Interviewer: The target is a bacterial putative pre-16S rRNA nuclease, with this sequence: MRWLGLDIGQKRIGVAVSDEAEMFAFPLTVIQRTSLGADVKAVLALIAEHGVAGVVVGEPLEMSGKVGAAVLRTRVFTDALRLQYGGELIFVDERFSTVEAERVLLSADTSRARRKQVVDKVAASVILQQHLERKKA

The starting binder is: QLDRLFALAYRLVERLPPAERREVTRLINEGYAYYREIIDAARAAARDDGPDARPSSREARRALRAFQSLVRTLQRFLNR

Folding the sequences together gives this model.
């Protein structure tokens, strides 16, 4: 089955998708956020387009492990999504996924603006890949 | 009900540092607007179908519980 990975930010949602064999996560797109309803519709459209049966969402705990504003932002979105999405929805600890994505991108000669756009969907793929690796265990 | 939870959420947001208050207020407003629309649509459908027809009341209750969950998450944030 295919999985969708989400990195829910303040202004953008990074999106990744898995292959059918659940082996690899690929960056897919970045949604520019406008409103909660529009953002939910955009994700539902991707779920339908790619035949997704499971969604993985990064849980952006603070490095201390405490709940912060970013977790609240994530829950506002996923609670709204859940009203219309009945499939599997799983949270993965993302405290290190953005750091890993940025580390990979800094090894390339990439502009600061381009790094922001790419980092979001790369972070989503890191989140999704962690879930796929956990399922194999 | 939704308006009572919204008022509570606003009181809780005032306890946040100013740097976080603006972002969290925006999130609360987004959630309220979204769930308010769902609940209002469910109430209109119930009136159209009469007192025995409550197919949308389940949707209204789910939306209210979702906003309540958001408020509980805010409470946990304050207690960090």
């Amino acid at each position: 089955m295919r999985w969708l990975g989400l990195d829910i930010g303040q202004k953008r949602i990074g999106v990744a998708v898995s292959d059918e064999a659940e082996m690899f996560a690929f960056p897919l797109t970045v949604i520019q956020r406008t409103s909660l309803g529009a953002d939910v519709k955009a994700v539902l459209a991707l779920i339908a387009e790619h035949g997704v049966a499971g969604v993985v969402v990064g849980e952006p705990l603070e490095m201390s492990g405490k709940v912060g504003a970013a977790v609240l932002r994530t829950r506002v979105f996923t609670d709204a999504l859940r009203l219309q999405y009945g499939g599997e929805l799983i949270f993965v600890d993302e405290r290190f996924s953005t750091v890993e994505a940025e580390r990979v991108l800094l090894s390339a000669d990439t502009s600061r603006a381009r790094r922001k756009q790419v980092v979001d969907k790369v972070a989503a793929s890191v989140i999704l890949q962690q879930h796929l690796e956990r399922k194999k265990a | 009900q939704l308006d009572r939870l919204f008022a509570l959420a606003y009181r809780l947001v005032e306890r946040l540092p100013p740097a976080e208050r603006r972002e969290v207020t925006r999130l609360i407003n987004e959630g309220y607007a979204y769930y308010r629309e769902i609940i209002d649509a469910a109430r209109a459908a119930a009136r159209d179908d009469g007192p025995d027809a409550r197919p949308s009341s389940r949707e209204a209750r789910r939306a209210l519980r979702a906003f309540q969950s958001l408020v509980r998450t805010l409470q946990r944030f304050l207690n960090r």

Designer: Every structure and effect here comes from a computer prediction, with nothing measured in a lab.

Interviewer: Is the target predicted to be bound less tightly after L70->M in the binder?

Designer: No, about equally tightly. The swap trades one flexible hydrophobic side chain for another in helix 3. Neither version has a reliable placement on the target, so there are no contacts to compare. The starting binder remains the parent, the design we build on.

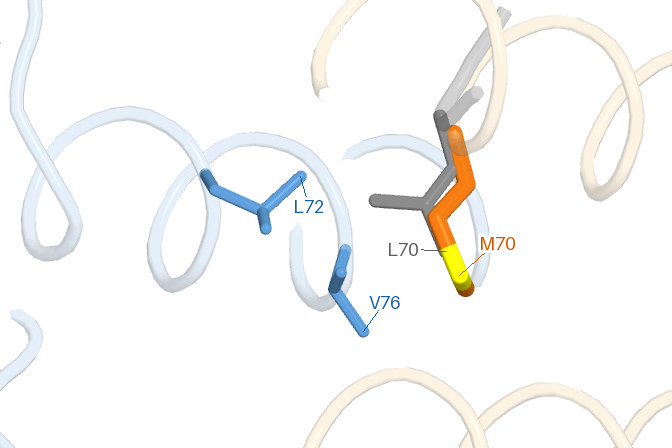
L70->M near target L72 and V76, with the old side chain gray, the new one orange and target residues blue. Each close-up shows one of several predicted models, with close polar atoms joined by dashes; the text follows the consensus of the predictions, so the two can differ.

Interviewer: Would you label P55->R/R80->Q a predicted gain, loss or neutral?

Designer: A gain, and it becomes the parent. The binder now has a defined position. Its Q80, in the terminal loop, rests against target K66 and V67 and hydrogen-bonds to the V67 backbone. Its R55, in helix 3, makes no consistent contact. Removing a positive charge beside a lysine may help, but neither swap is tested alone.

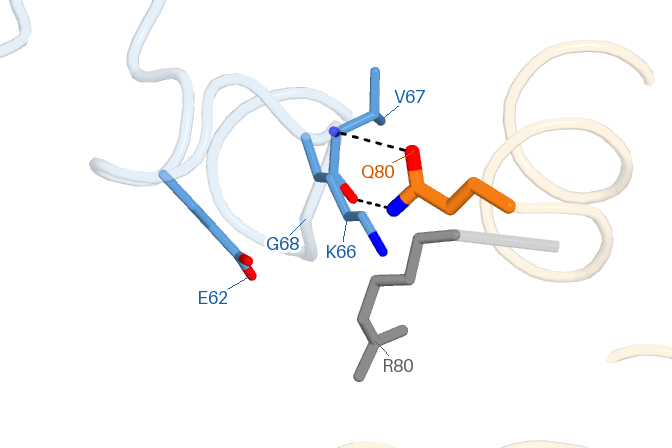
R80->Q with target E62, K66, V67 and G68.

Interviewer: Is the E20->D design expected to bind more tightly than the parent?

Designer: Yes, and it is carried forward. In helix 2, binder E20 lies close to target E62, another negative charge. The shorter aspartate just grazes target A69, and binder Y35 gains contact with target A80. Drawing the charge back probably eases the repulsion.

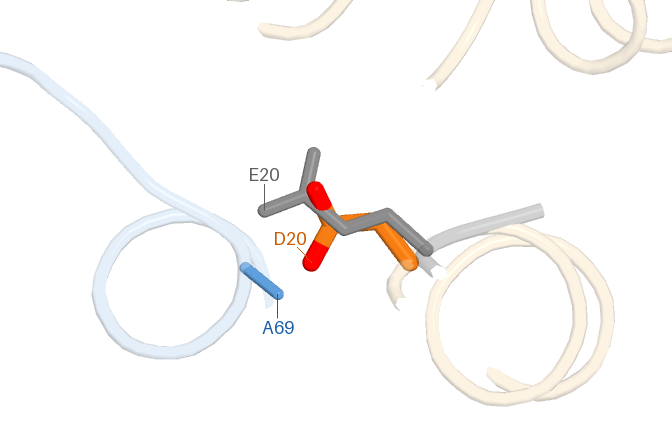
E20->D beside target A69.

Interviewer: Which way does predicted binding move with E23->S/E30->F?

Designer: Sharply downward, so the parent stays. Both sites are in helix 2. Binder E23 forms a salt bridge with target R73 and a hydrogen bond with target Q10, while binder E30 only brushes target R33 and L36. The variant has no dependable placement. Serine is too short and uncharged to replace the salt bridge, though the bulky phenylalanine could also be responsible.

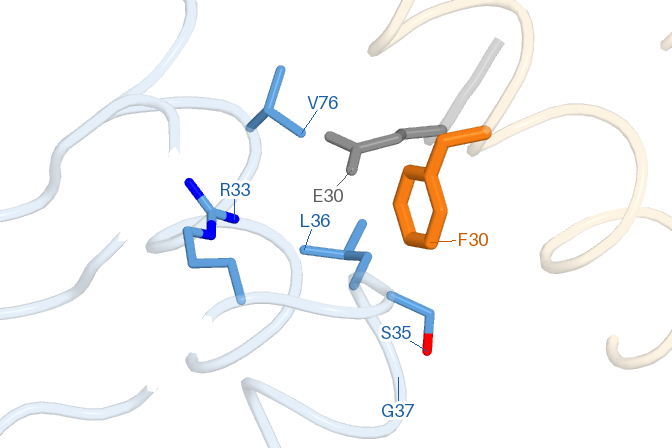
E30->F, with the variant laid onto the parent's pose, near target R33, L36 and G37.

Interviewer: In the model, does L27->Q tighten or loosen the complex?

Designer: It loosens it, and the parent is kept. Binder L27, in helix 2, lies against target L72, R73 and V76. Glutamine keeps only R73, although binder V24 picks up target A69. In this parent, the polar side chain seems to cover that largely hydrophobic patch less well.

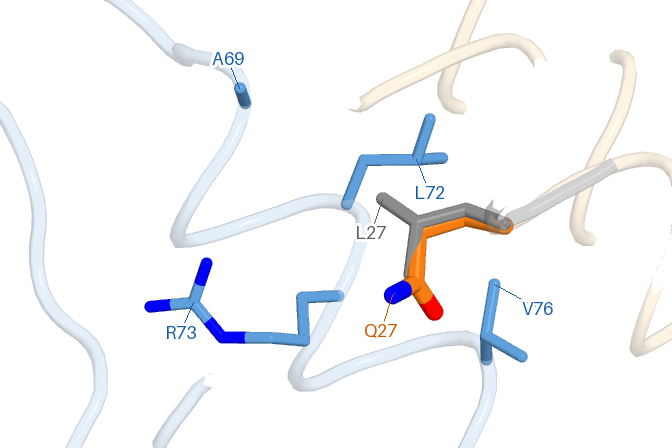
L27->Q facing target L72, R73 and V76.

Interviewer: Is the target's predicted binding weaker after R62->I?

Designer: Yes, much weaker, so the swap is dropped. From helix 3, binder R62 hydrogen-bonds to the backbone of target R82 and L83 and leans on L83. With isoleucine, the model cannot place the binder reliably. A short hydrocarbon side chain cannot donate those bonds, which likely explains the loss.

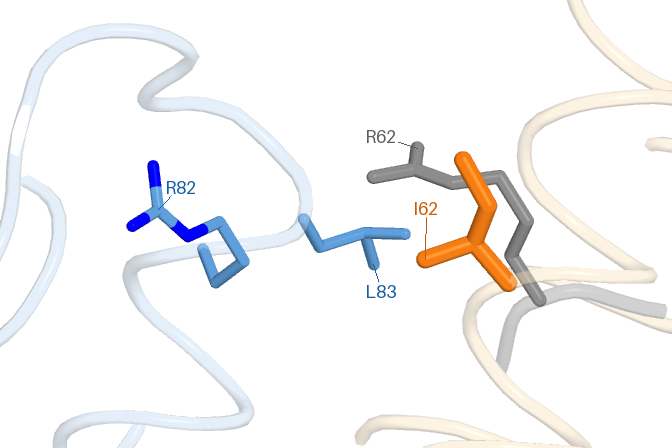
R62->I next to target R82 and L83.

Interviewer: Is Y34->G a gain, a loss or neutral in the prediction?

Designer: A large loss, and the parent stands. Binder Y34, in helix 2, lays its ring against target L36, G37 and A80 and hydrogen-bonds to Q84. Glycine removes the whole side chain and may weaken the helix too. No trustworthy arrangement of the complex remains.

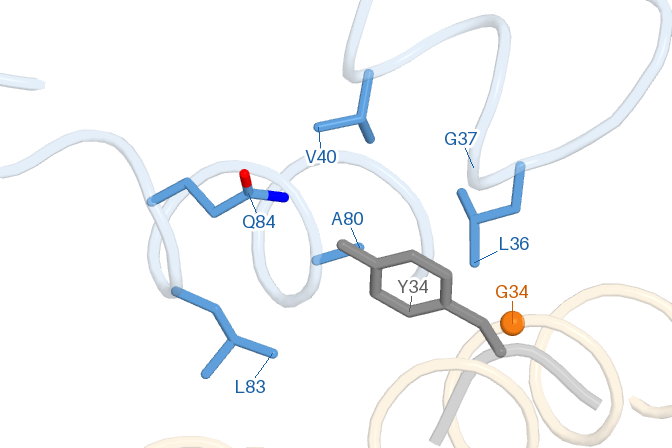
Y34->G among target L36, G37, A80 and Q84.

Interviewer: Does the model have L27->Q/G31->A binding more tightly than the parent?

Designer: Yes, and this is the new parent. Binder Q27 again keeps only target R73, and binder V24 again gains target A69. One helical turn along, binder G31 skims target L36, while alanine also reaches lightly to V76. Since L27->Q alone hurts the same parent, the credit goes to G31->A. Its methyl group may fill a small gap and steady helix 2.

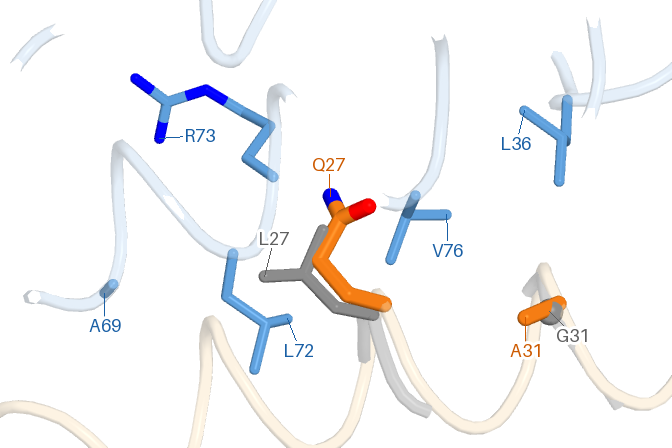
L27->Q/G31->A with target L36, L72, R73 and V76.

Interviewer: What direction does predicted binding take with F77->M?

Designer: Upward, and the swap is kept. Near the end of helix 3, binder F77 contacts target G68 and A69. Methionine instead lies along V67, G68 and L72, and binder S69 gains a hydrogen bond to target D79. A flexible chain probably follows this surface, where a loop meets a helix, better than a rigid ring does.

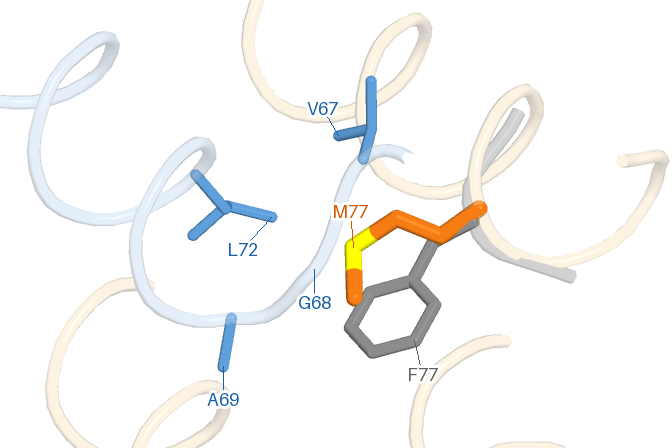
F77->M against target V67, G68, A69 and L72.

Interviewer: Does A31->I/S69->L tighten or loosen the modelled complex?

Designer: It loosens it greatly, so the parent is unchanged. Binder A31 lightly touches target L36 and V76, and binder S69, in helix 3, bonds to target D79. The variant lacks a credible placement. Isoleucine may crowd a narrow space, and leucine puts hydrocarbon where a carboxylate had a hydrogen-bond partner. Either could be the cause.

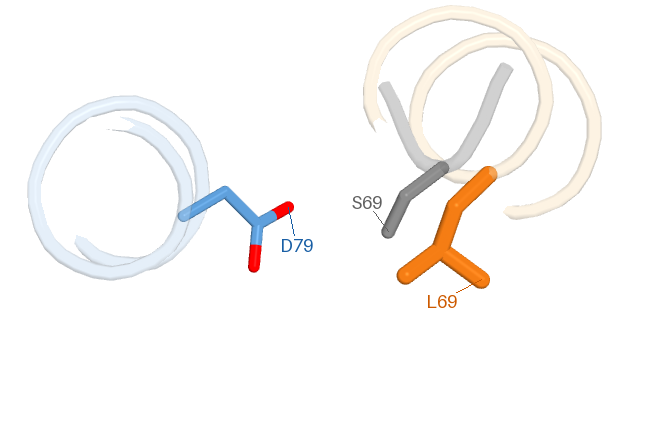
S69->L, with the variant laid onto the parent's pose, beside target D79.

Interviewer: Is the target expected to be held less tightly after Y34->E/A66->I?

Designer: Yes, far less, and both swaps are discarded. The model finds no convincing fit. Glutamate replaces the ring covering target L36, G37 and A80 with a charge, while isoleucine adds bulk in helix 3, where binder A66 only grazes target D79. Losing the ring would agree with the Y34->G result, but the isoleucine may contribute.

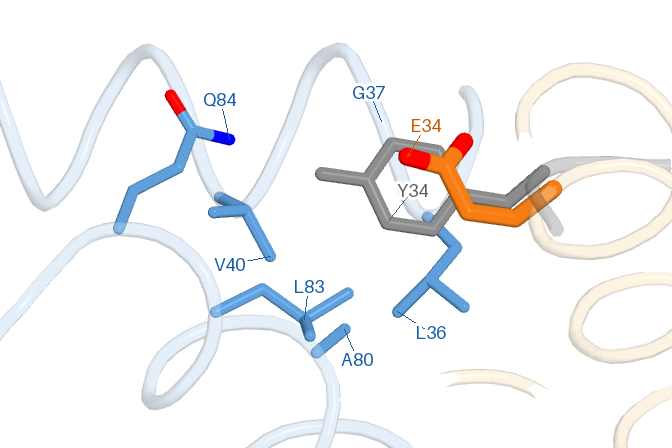
Y34->E with target L36, G37, A80 and Q84.

Interviewer: How would you label the prediction for E23->M/Q80->G?

Designer: A large loss, so we keep the parent. Binder M23 still touches target Q10 but gives up A69 and the R73 salt bridge. Binder G80 loses the hydrogen bond to target V67 and hardly reaches K66. Binder M77 gains target A69, but Q27 and L74 both leave target L72, and S69 loses its bond to target D79. Removing polar anchors at separate sites seems to unsettle the interface between them.

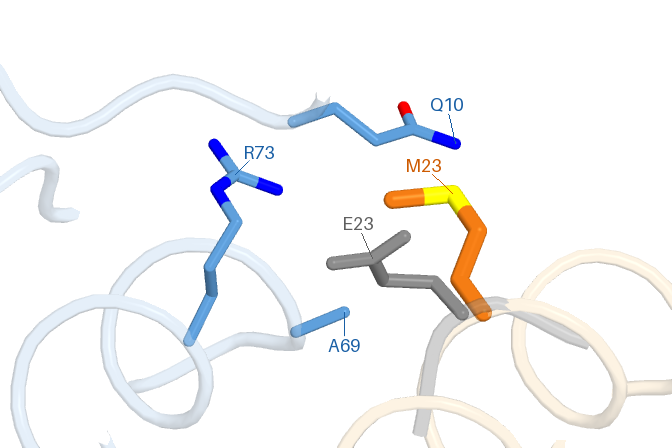
E23->M near target Q10, A69 and R73.

Interviewer: Is R62->W/L74->F predicted to bind more tightly than the parent?

Designer: No, much more weakly, and it is set aside. Binder W62 still meets target L83 but makes none of arginine's backbone bonds. Also in helix 3, binder L74 sits against target L72, which phenylalanine only brushes. Binder Q27, Y35 and S69 lose contacts with target L72, A80 and D79, respectively. As with R62->I, hydrophobic bulk seems a poor substitute for arginine, though the swaps here cannot be separated.

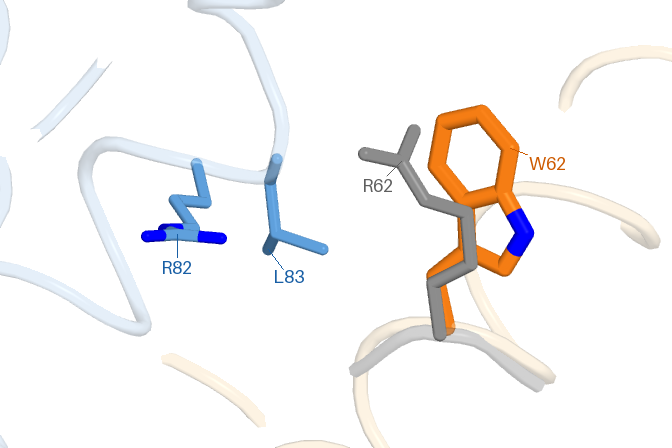
R62->W beside target R82 and L83.

Interviewer: Where does predicted binding go with M77->F/Q80->R?

Designer: Steeply downward, so M77 and Q80 stay. Both positions revert to their starting residues. Binder F77 retains target V67 and G68 but not L72, and binder R80 has no lasting contact, forfeiting the V67 backbone bond. Binder E23 gains a hydrogen bond to target Q10, while Q27, Y35 and S69 again lose contacts. This suggests the binder's tail helps seat the rest.

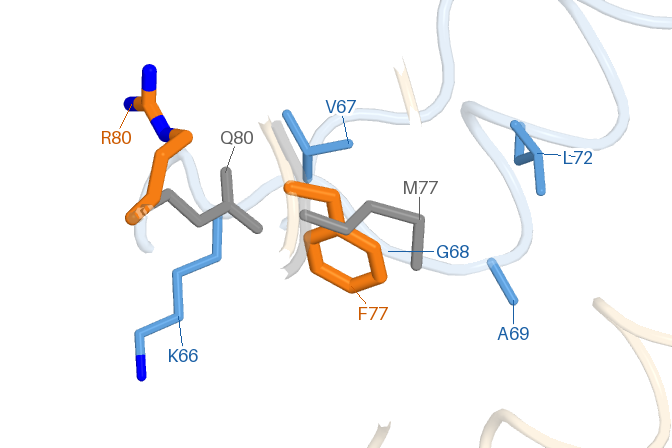
M77->F/Q80->R with target K66, V67, G68 and L72.

Interviewer: In the model, is the complex tighter or looser with E23->K/V24->T?

Designer: Looser, and the parent holds. Binder K23 keeps target Q10 but loses A69 and the salt bridge, replacing a charge that attracts target R73 with one that should repel it. Next door, the more polar T24 keeps target L72 but loses A69. Binder Q27 also leaves L72. New contacts from binder E30 to target L36 and binder L70 to target R75 apparently do not compensate.

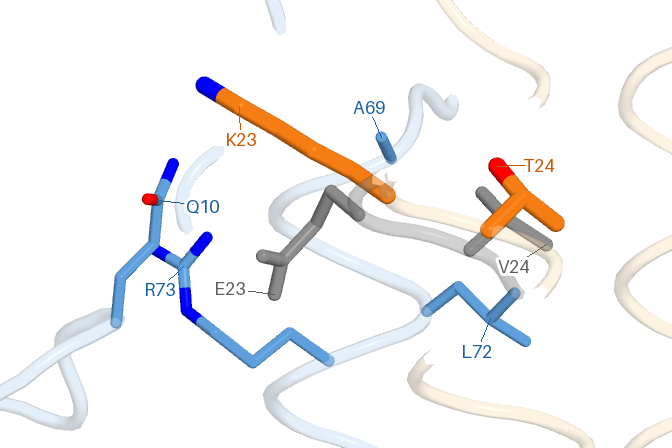
E23->K/V24->T facing target Q10, A69, L72 and R73.

Interviewer: Is a weaker hold on the target predicted after E23->K/Y35->F?

Designer: Yes, far weaker, and neither swap is kept. The binder's position becomes uncertain. Besides the charge reversal, helix 2 loses the hydroxyl of Y35, which hydrogen-bonds to the target's A80 backbone while the ring contacts A80 and L83. The drop exceeds that of E23->K/V24->T, hinting that the hydroxyl matters, although Y35->F is not tested alone.

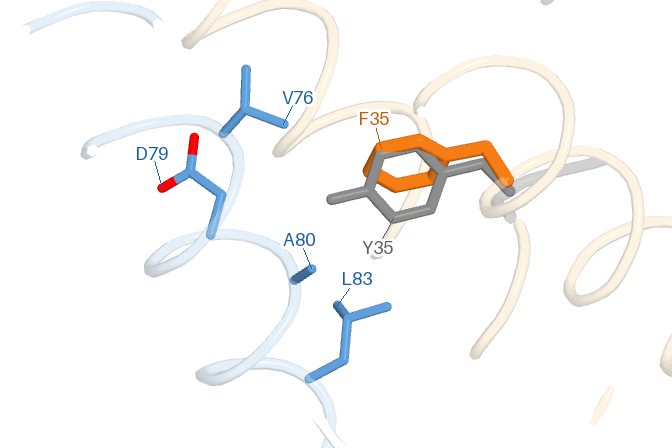
Y35->F, with the variant laid onto the parent's pose, near target D79, A80 and L83.

Interviewer: Does the model make Q27->V/T73->V a gain, a loss or neutral?

Designer: Neutral, so the parent remains. Binder Q27 contacts target L72 and R73 in this parent, and valine adds V76. In helix 3, binder V73 touches target L72 just as the similarly shaped threonine does. Meanwhile, binder E30 loses a hydrogen bond to the target's L36 backbone, and binder M77 leaves target L72. These gains and losses may cancel.

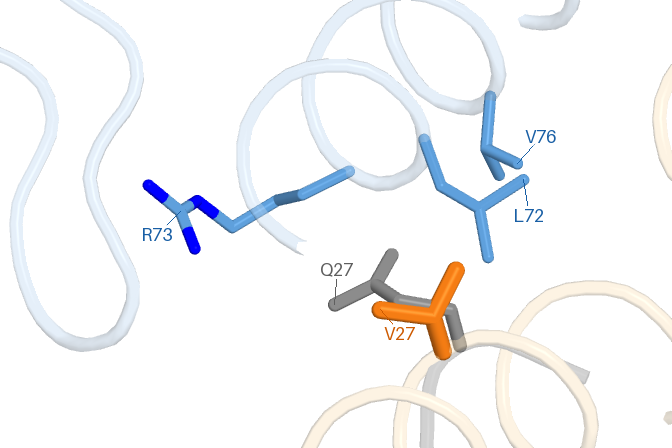
Q27->V with target L72, R73 and V76.

Interviewer: Does Q27->E give tighter predicted binding than the parent?

Designer: No, it is essentially unchanged, and Q27 stays. Glutamate contacts the same target residues, L72 and R73, and binder E23 gains a hydrogen bond to target Q10. The new charge forms no salt bridge with R73, so glutamate may simply be filling the same space as glutamine.

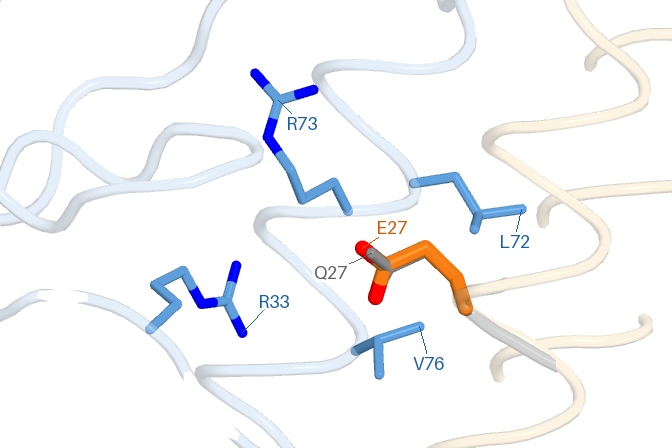
Q27->E near target R33, L72, R73 and V76.

Interviewer: In which direction does Y35->L shift predicted binding?

Designer: Far downward, and the parent is retained. Leucine has neither the ring that meets target A80 and L83 nor the hydroxyl that bonds to the A80 backbone, and the model no longer settles on a placement. This single swap suggests that being hydrophobic is not enough here.

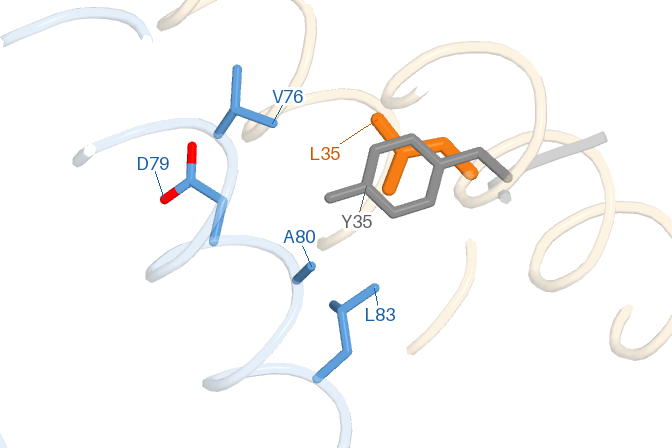
Y35->L beside target V76, A80 and L83.

Interviewer: Which design is best overall?

Designer: The one carrying E20->D/L27->Q/G31->A/P55->R/F77->M/R80->Q. It has a confidently modelled interface and is predicted to bind far better than the start. Its sequence is: QLDRLFALAYRLVERLPPADRREVTRQINEAYAYYREIIDAARAAARDDGPDARRSSREARRALRAFQSLVRTLQRMLNQ

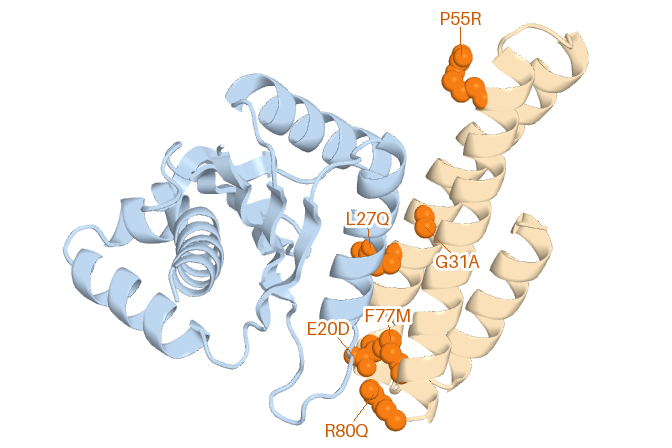
The final complex, with the target pale blue, the binder pale orange and side chains that differ from the start as orange spheres.

Interviewer: What does this target want from a binder?

Designer: The predictions favor helices 2 and 3 covering the target helix that runs from A69 to Q84, with polar anchors at both ends. At one end, binder Y34 and Y35 supply rings and hydrogen bonds around target L36, A80 and Q84, and binder R62 bonds to the backbone of target R82 and L83. Single swaps support all three most clearly.

At the other end, the predictions favor a short acid at binder position 20, flexible methionine at 77 and, on evidence from paired swaps, glutamate at 23 for target R73 and glutamine at 80 for the target's V67 backbone. In between, binder V24 and L74 lie against target L72, alanine suits position 31, and S69 pairs with target D79. With A31 present, position 27 tolerates glutamine, glutamate or, alongside V73, valine.

They disfavor replacing either tyrosine or R62, and a longer acid near target E62. Less certainly, they disfavor losing the negative charge at binder position 23, arginine or glycine at 80, and added bulk at 31 or 69.